# Side-chain changes in a nanobody against a KTSC domain-containing protein

A phenylalanine on a strand of the target, a KTSC domain-containing protein from Alphaproteobacteria, lies among several hydrophobic side chains of the starting nanobody. The site also includes an acidic stretch and a proline-bearing loop.

Target sequence: MEARIDTKEKWRNTMDRYPVTSSNLAEVGYDPELETLEVQFKSGGVYQYFNVTAVMYERLMSADSLGRYFNKEIKGHYPEAKL

Starting binder: QVQLVESGGGPVEAGGSLRLSCAASGRTSDIYLMAWFRQAPGKEREFLSVLKWSTGKSSIADSVKGRFTMSRDPAKITVYLQMNGLKPEDTAVYYCAALRSSRLGSGSVGEDSFDWGQGTQVTVSS

A model of the two together, with the target as the first chain:
């Protein structure tokens, strides 16, 4: 049975996150129009990183280790805000 | 430099609504993002919302989704934070912030990349 999901009201003003396999990242979300990456860390913090292009996001999600790639290429390289 | 002036704060009863405004002036031609933050006494500053200036697309933090919305008036170079269903835990100083595109290529990182307003106090009584 398909559950009815009312997704219309969640869409425009929230960013969905999805679990990832990583030693230090729990969930990752991305909005290509805002060029904004949102990361929940296993330590509990949630951050947004701005000016992250879709290409950079694809590289992150394709990396052998998301955590290492994030720490090397994204963390400390982009404007950010803690949620 | 971009100057940001917040307004619209004040006391409000729980369950009530307020609309905050933030007018930008000065070097506004390269604004990339506008954002709202808040800081309650004794707590770290908390990100609430970001809006991409070129499109008006916004995103809101999970902690206030369904209650707060961000919008803009490009003719007035102004952003708004509409706050509904206010609770005592929403009591804070609310800050507007701007990120200019010229800051993106200069090695600017973190929240130091933003220009900040002076803040406006919101006090929600029970």
């Amino acid at each position: 049975m398909e559950a009815r999901i009312d997704t219309k009201e969640k869409w425009r003003n929230t960013m969905d996150r999805y679990p990832v396999t990583s030693s230090n990242l729990a969930e990752v979300g991305y909005d290509p129009e805002l060029e904004t990456l949102e990361v929940q860390f296993k330590s509990g913090g949630v951050y947004q990183y701005f000016n992250v292009t879709a290409v950079m996001y694809e590289r992150l999600m394709s990396a052998d280790s998301l955590g290492r790639y994030f720490n090397k290429e994204i963390k400390g390289h982009y404007p950010e805000a803690k949620l | 430099q971009v100057q940001l002036v917040e307004s619209g704060g004040g006391p409000v009863e729980a369950g009530g609504s307020l609309r905050l405004s933030c007018a930008a002036s000065g070097r506004t031609s390269d604004i990339y993002l506008m954002a709202w933050f808040r800081q309650a006494p004794g707590k770290e500053r908390e990100f609430l919302s970001v809006l991409k200036w070129s499109t008006g697309k916004s995103s809101i933090a999970d902690s206030v989704k369904g209650r707060f919305t961000m919008s803009r008036d490009p003719a007035k170079i102004t952003v708004y934070l509409q706050m509904n269903g206010l609770k005592p835990e929403d009591t804070a100083v609310y800050y507007c912030a701007a990120l200019r595109s010229s800051r993106l290529g200069s090695g600017s990182v973190g929240e130091d990349s933003f220009d900040w307003g002076q803040g406006t106090q919101v006090t929600v009584s029970s």

Every verdict on binding here comes from a prediction, as does every structure, and nothing is measured. Numbering runs sequentially along each chain and follows no antibody scheme. Residues belong to the binder unless marked as the target's.

## S58I

S58, in CDR2, only grazes target N13 and L34. What does S58I do to predicted affinity?

It raises it. Isoleucine rests against target N13, and framework T69 gains contact with target W11, so the larger side chain may help seat this edge of the interface. This candidate becomes the running best.

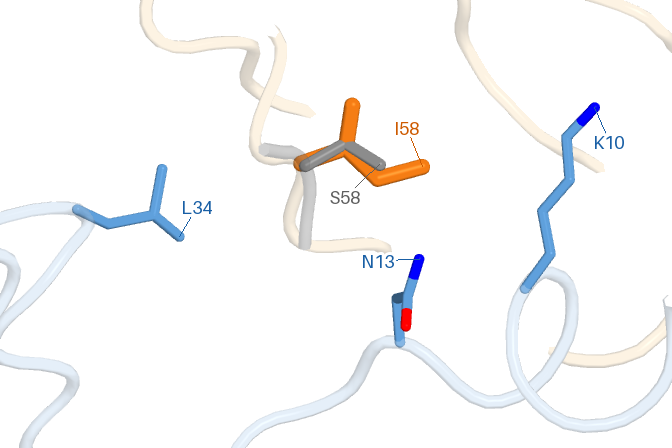
S58I beside target K10, N13 and L34, with the old side chain gray, the new one orange and target residues blue. Each close-up shows one of several predicted models, with close polar atoms joined by dashes; the discussion ignores those that don't recur across predictions.

## Y32F+F114L

Y32 in CDR1 hydrogen-bonds to target E35 and touches target N51, while F114 in CDR3 meets the target's phenylalanine, F50. Would this pair hurt the modelled grip?

Yes, badly. No reliable binding arrangement emerges. Losing the hydroxyl at 32 or the aromatic ring at 114 could each be responsible.

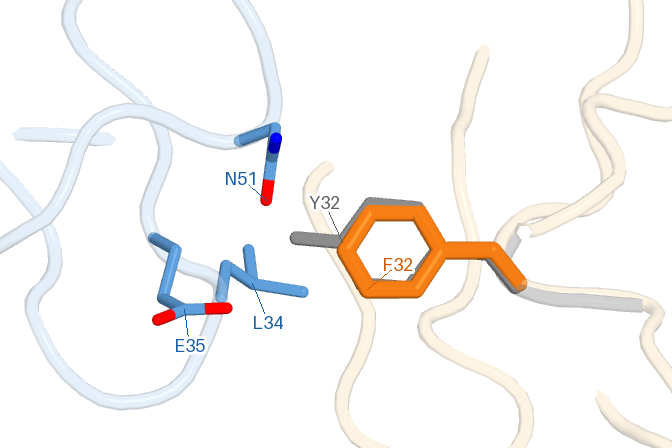
Y32F laid onto the earlier pose, with target L34, E35 and N51.

## S59Q

S59 in CDR2 hydrogen-bonds to target Q48. Is S59Q predicted to bind better or worse than the running best?

Far worse. The binder's placement becomes uncertain. Glutamine can also form hydrogen bonds, but it may be too long for the space serine occupies.

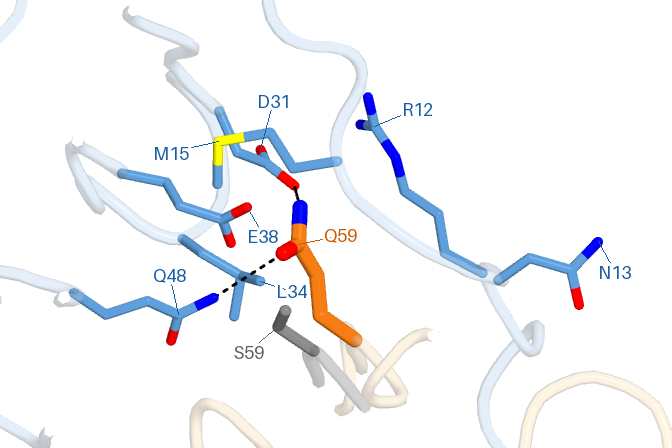
S59Q among target residues including M15, E38 and Q48.

## V109A

V109 in CDR3 lies against target G76 and H77. What is the likely effect of trimming it to alanine?

A predicted loss in binding. Alanine keeps both neighbours, but framework I60 loses its packing against target N13. The local contacts do not explain the drop.

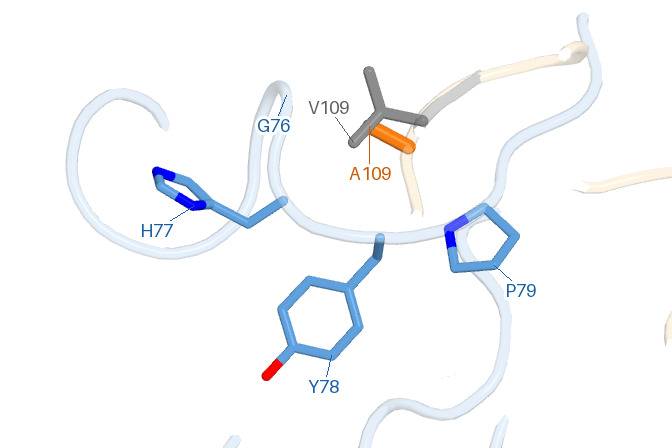
V109A beside the target loop from G76 to P79.

## K57R

K57 in CDR2 forms salt bridges with target D31 and E33 and leans on target L34. With arginine here, is computed binding stronger or weaker?

Much weaker. No dependable complex is predicted. Since the positive charge is retained, the broader tip may fit poorly in these surroundings, though no contacts are available to confirm it.

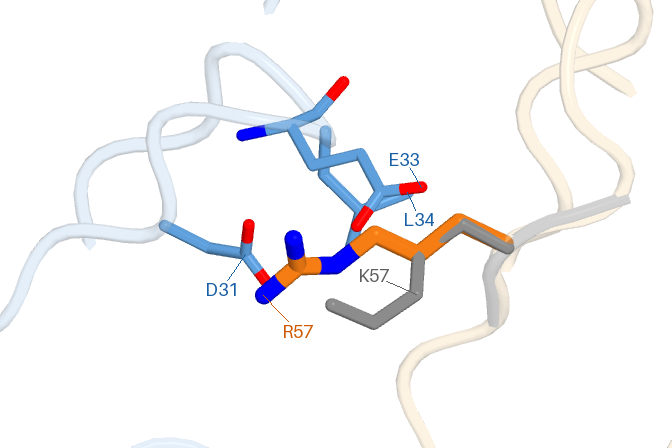
K57R laid onto the earlier pose, with target D31, E33 and L34.

## Y32H+V50T+K52Y

Y32 hydrogen-bonds to target E35. In CDR2, V50 touches target F50, while K52 pairs with target E35 and bonds to the backbone of target E33. What do these changes do to expected affinity?

They lower it sharply, leaving no trustworthy pose. Replacing both partners of target E35 is a plausible cause, but the three effects cannot be separated.

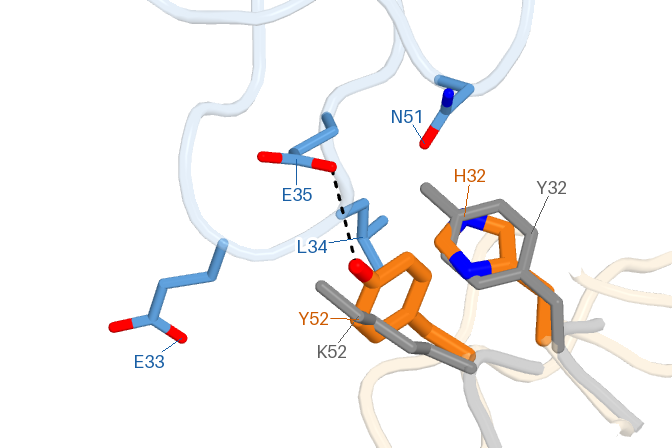
K52Y and Y32H with target E33, L34, E35 and N51.

## K57Y+S59K

K57 pairs with target D31 and E33, and S59 bonds to target Q48. Would replacing both weaken the predicted hold?

Yes, greatly. The binder finds no convincing position. Tyrosine cannot form salt bridges, and a lysine two positions along is probably no substitute for the lost charge.

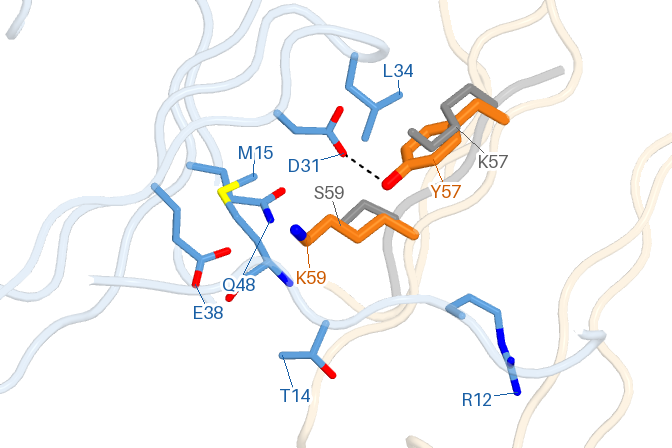
K57Y and S59K near target D31, L34, E38 and Q48.

## Y32A+S59F+G110K

Y32 and S59 hydrogen-bond to target E35 and Q48 respectively, and G110 in CDR3 skims target Y78 to E80. Should I expect better or worse binding from this candidate?

Worse, by prediction. F59 contacts target Q48 and L83, while A32 and K110 hardly reach the target. The binder shifts, and target K82 loses its salt bridge to framework E44 and its backbone bond to framework F47. Those losses may outweigh the new packing.

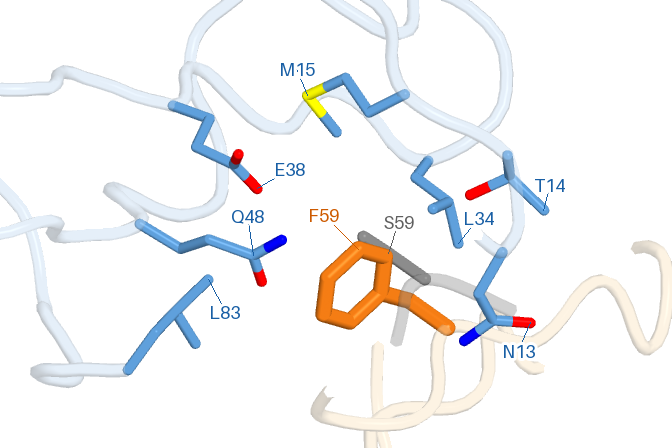
S59F among target residues including M15, Q48 and L83.

## R103Y

R103 in CDR3 has no lasting contact with the target. What is tyrosine likely to do here?

It brings a large predicted loss, with no settled pose. Direct contacts offer no explanation, though an altered CDR3 shape is possible.

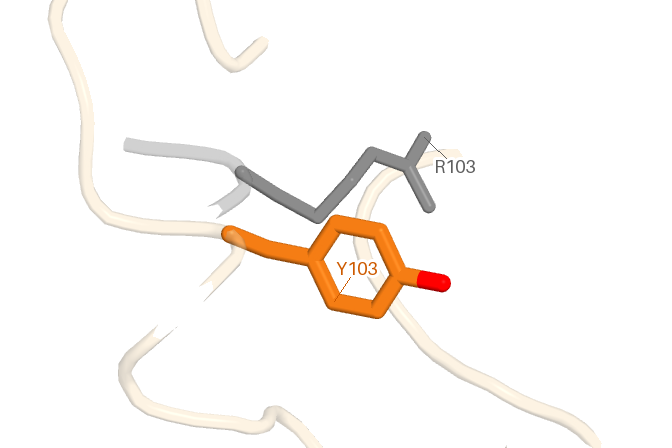
R103Y, with no target residue close enough to draw.

## V50Q+K57R

V50 sits against target F50, and K57 pairs with target D31 and E33. Which word fits this candidate's modelled binding, stronger or weaker?

Stronger, by a wide margin. Q50 touches target L34 and F50 and adds hydrogen bonds to target T36 and Q48, while R57 keeps the salt bridges. Because K57R alone fares badly, glutamine appears to make the difference, probably by satisfying polar groups beside the ring. It is not tested without R57, and both changes enter the running best.

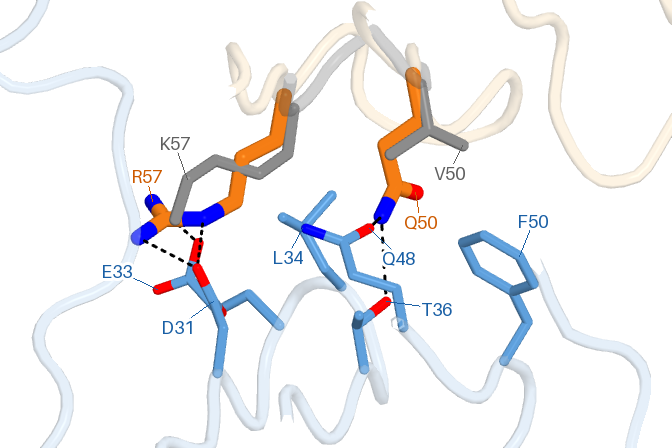
V50Q and K57R with target D31, E33, L34, T36, Q48 and F50.

## Q50R

Q50 now bonds to target T36 and Q48. What does arginine here do to computed affinity?

It lowers it steeply, and the complex is no longer reliably placed. A longer, charged side chain probably cannot reproduce glutamine's fit.

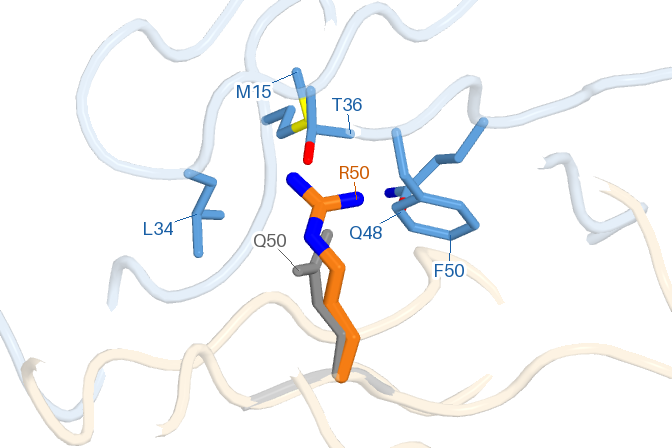
Q50R laid onto the earlier pose, near target T36, Q48 and F50.

## Y32K+R57H+V109Y

Y32 bonds to target E35, R57 pairs with target D31 and E33, and V109 touches target G76 and H77. Would this trio hurt the predicted grip?

Yes, severely. K32 bonds to target N51, H57 reaches target W11, and Y109 adds target Y78. However, the salt bridges from positions 57 and 52 disappear, which suggests that extra packing cannot replace charge pairing here.

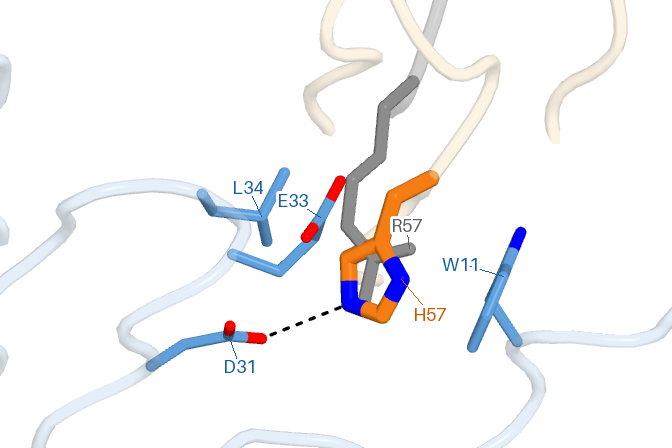
R57H with target W11, D31, E33 and L34.

## S108G+V109A

In CDR3, S108 brushes target P79, and V109 meets target G76 and H77. Is this candidate expected to bind better or worse than the running best?

Neither; the prediction is about the same. A109 retains target G76, G108 makes only glancing contact, and S59 gains a bond to target Q48. Small gains and losses may cancel, and the running best stays.

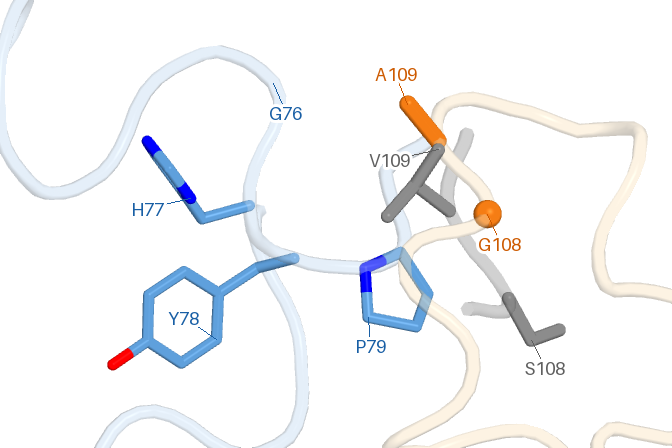
S108G and V109A beside target G76 to P79.

## V109A with Q50 and R57 present

V109 still rests on target G76 and H77. What is the likely effect of alanine alone in this background?

No real change in predicted binding. Both contacts persist, and the change is not kept. Its earlier cost apparently depends on the rest of the interface.

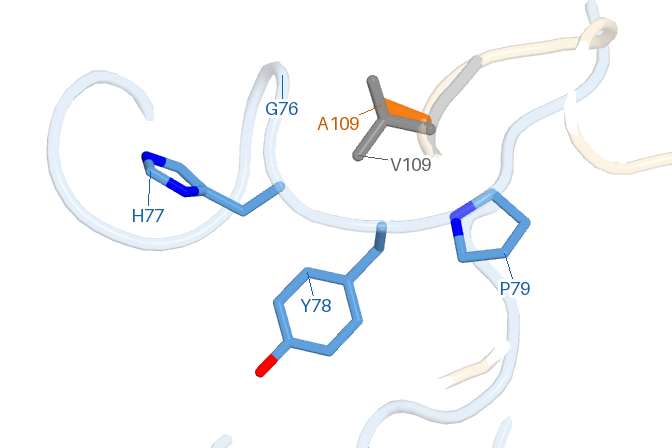
V109A with target G76, H77, Y78 and P79.

## S108G

S108 makes only light contact with target P79. With glycine as the sole change, is modelled binding stronger or weaker?

Far weaker. G108 has no stable contact, and the binder moves on the target. Glycine may loosen CDR3, although the contacts do not reveal why it is tolerated alongside V109A.

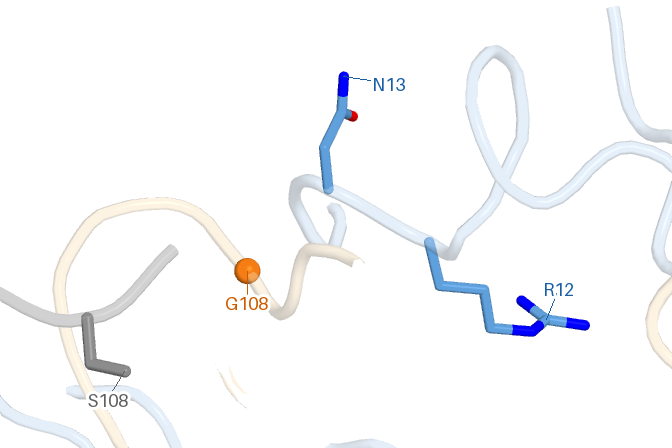
S108G with the old binder laid onto the new pose, near target R12 and N13.

## Y32H+G110D

Y32 engages target E35 and N51, while G110 lightly meets target Y78 to E80. What does this pair do to predicted affinity?

It cuts it heavily, and no credible pose remains. Histidine may fall short of target E35, or aspartate may be repelled by target E80.

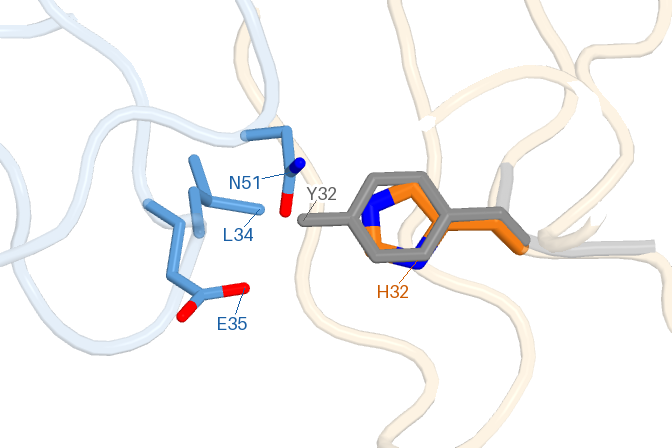
Y32H laid onto the earlier pose, with target L34, E35 and N51.

## Q50M+V109Y

Q50 bonds to target T36 and Q48, and V109 lies on target G76 and H77. Would these changes hurt the computed hold?

Yes, considerably. Y109 gains a backbone bond to target G76 and spreads along that loop. M50 preserves packing against target L34 and F50 but lacks glutamine's hydrogen bonds. That loss is a plausible cause, though the bulky tyrosine may share the blame.

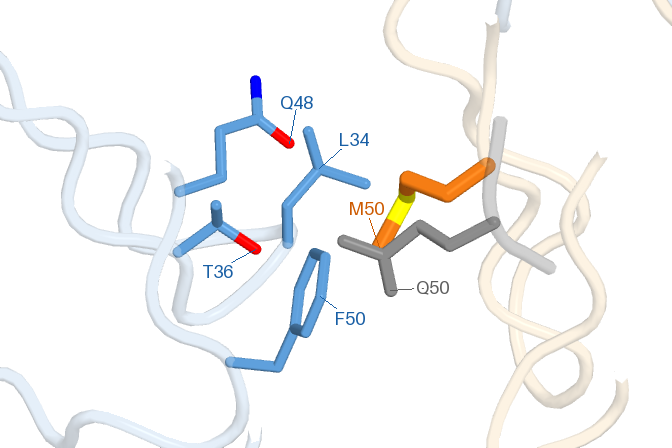
Q50M with target L34, T36, Q48 and F50.

## R103A+V109A+S113K

Within CDR3, R103 has no regular target partner, V109 touches target G76 and H77, and S113 meets target P79. Should I expect this candidate to bind better or worse?

Better; predicted binding improves. A109 touches target G76, neither A103 nor K113 holds a contact, and S59 gains a bond to target Q48. V109A alone is neutral in this background, so the benefit probably involves one or both of the others, acting indirectly. All three join the running best.

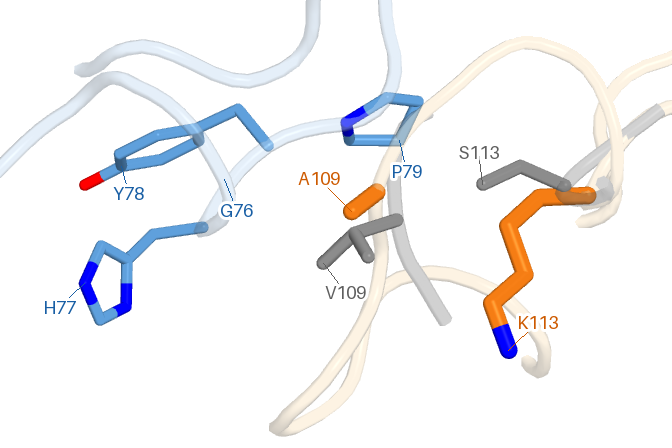
V109A and S113K with target G76 to P79.

## S108G+K113A

S108 now rests against target P79, while K113 has no consistent target partner. What is the likely effect of shrinking both?

A loss in predicted binding. A113 picks up target P79, but G108 only skims that loop, and R57 loses packing against target D31. Added loop flexibility could contribute, though neither change is isolated here.

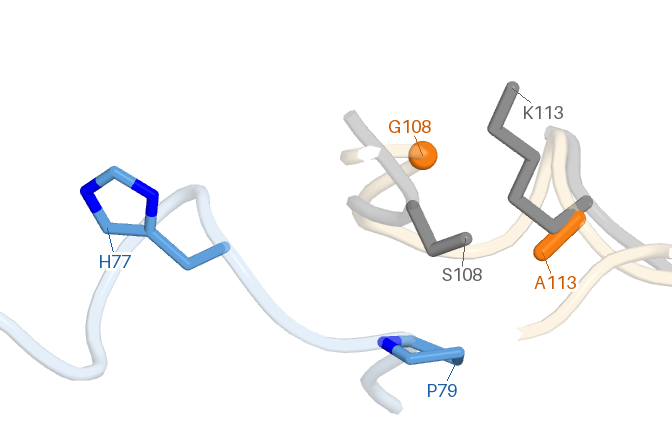
S108G and K113A with target H77 and P79.

## Which design comes out ahead?

The overall best carries V50Q+K57R+S58I+R103A+V109A+S113K. It is predicted to bind far better than the starting binder, with a confidently modelled interface.

Final sequence: QVQLVESGGGPVEAGGSLRLSCAASGRTSDIYLMAWFRQAPGKEREFLSQLKWSTGRISIADSVKGRFTMSRDPAKITVYLQMNGLKPEDTAVYYCAALRSSALGSGSAGEDKFDWGQGTQVTVSS

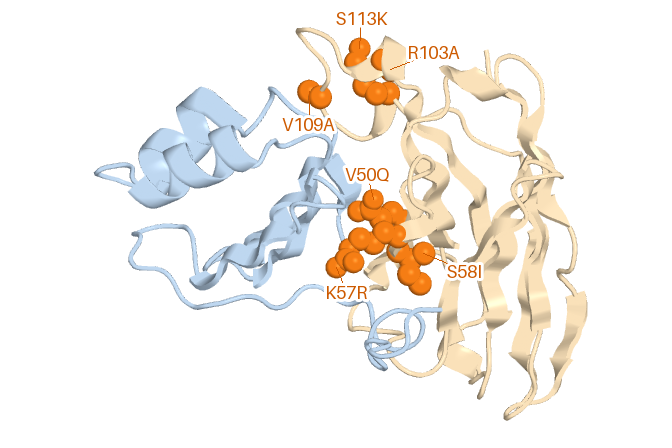
The whole final complex, with the target pale blue, the binder pale orange and side chains that differ from the start as orange spheres.

## What does this target want from a binder?

The predictions favor hydrophobic cover for target F50, supplied by L33, F47, L99 and F114. Beside that cluster they favor glutamine at 50, bonding to target T36 and Q48, and a small serine at 59. The target's acidic D31, E33 and E35 are best met by positive side chains at 52 and 57 and the hydroxyl of Y32, with arginine at 57 succeeding only alongside Q50.

Around the edges, the favored design sets isoleucine at 58 against target N13 and holds target K82 through E44 and the F47 backbone. Small residues at 108 to 110 follow the target from G76 to E80.

The predictions argue against arginine at 50, longer side chains at 59, tyrosine at 103 and, in most settings tried, glycine at 108. Candidates that replace Y32, remove the charge at 52 or 57, or enlarge 109 or 110 also lose ground, although that evidence comes only from combined changes.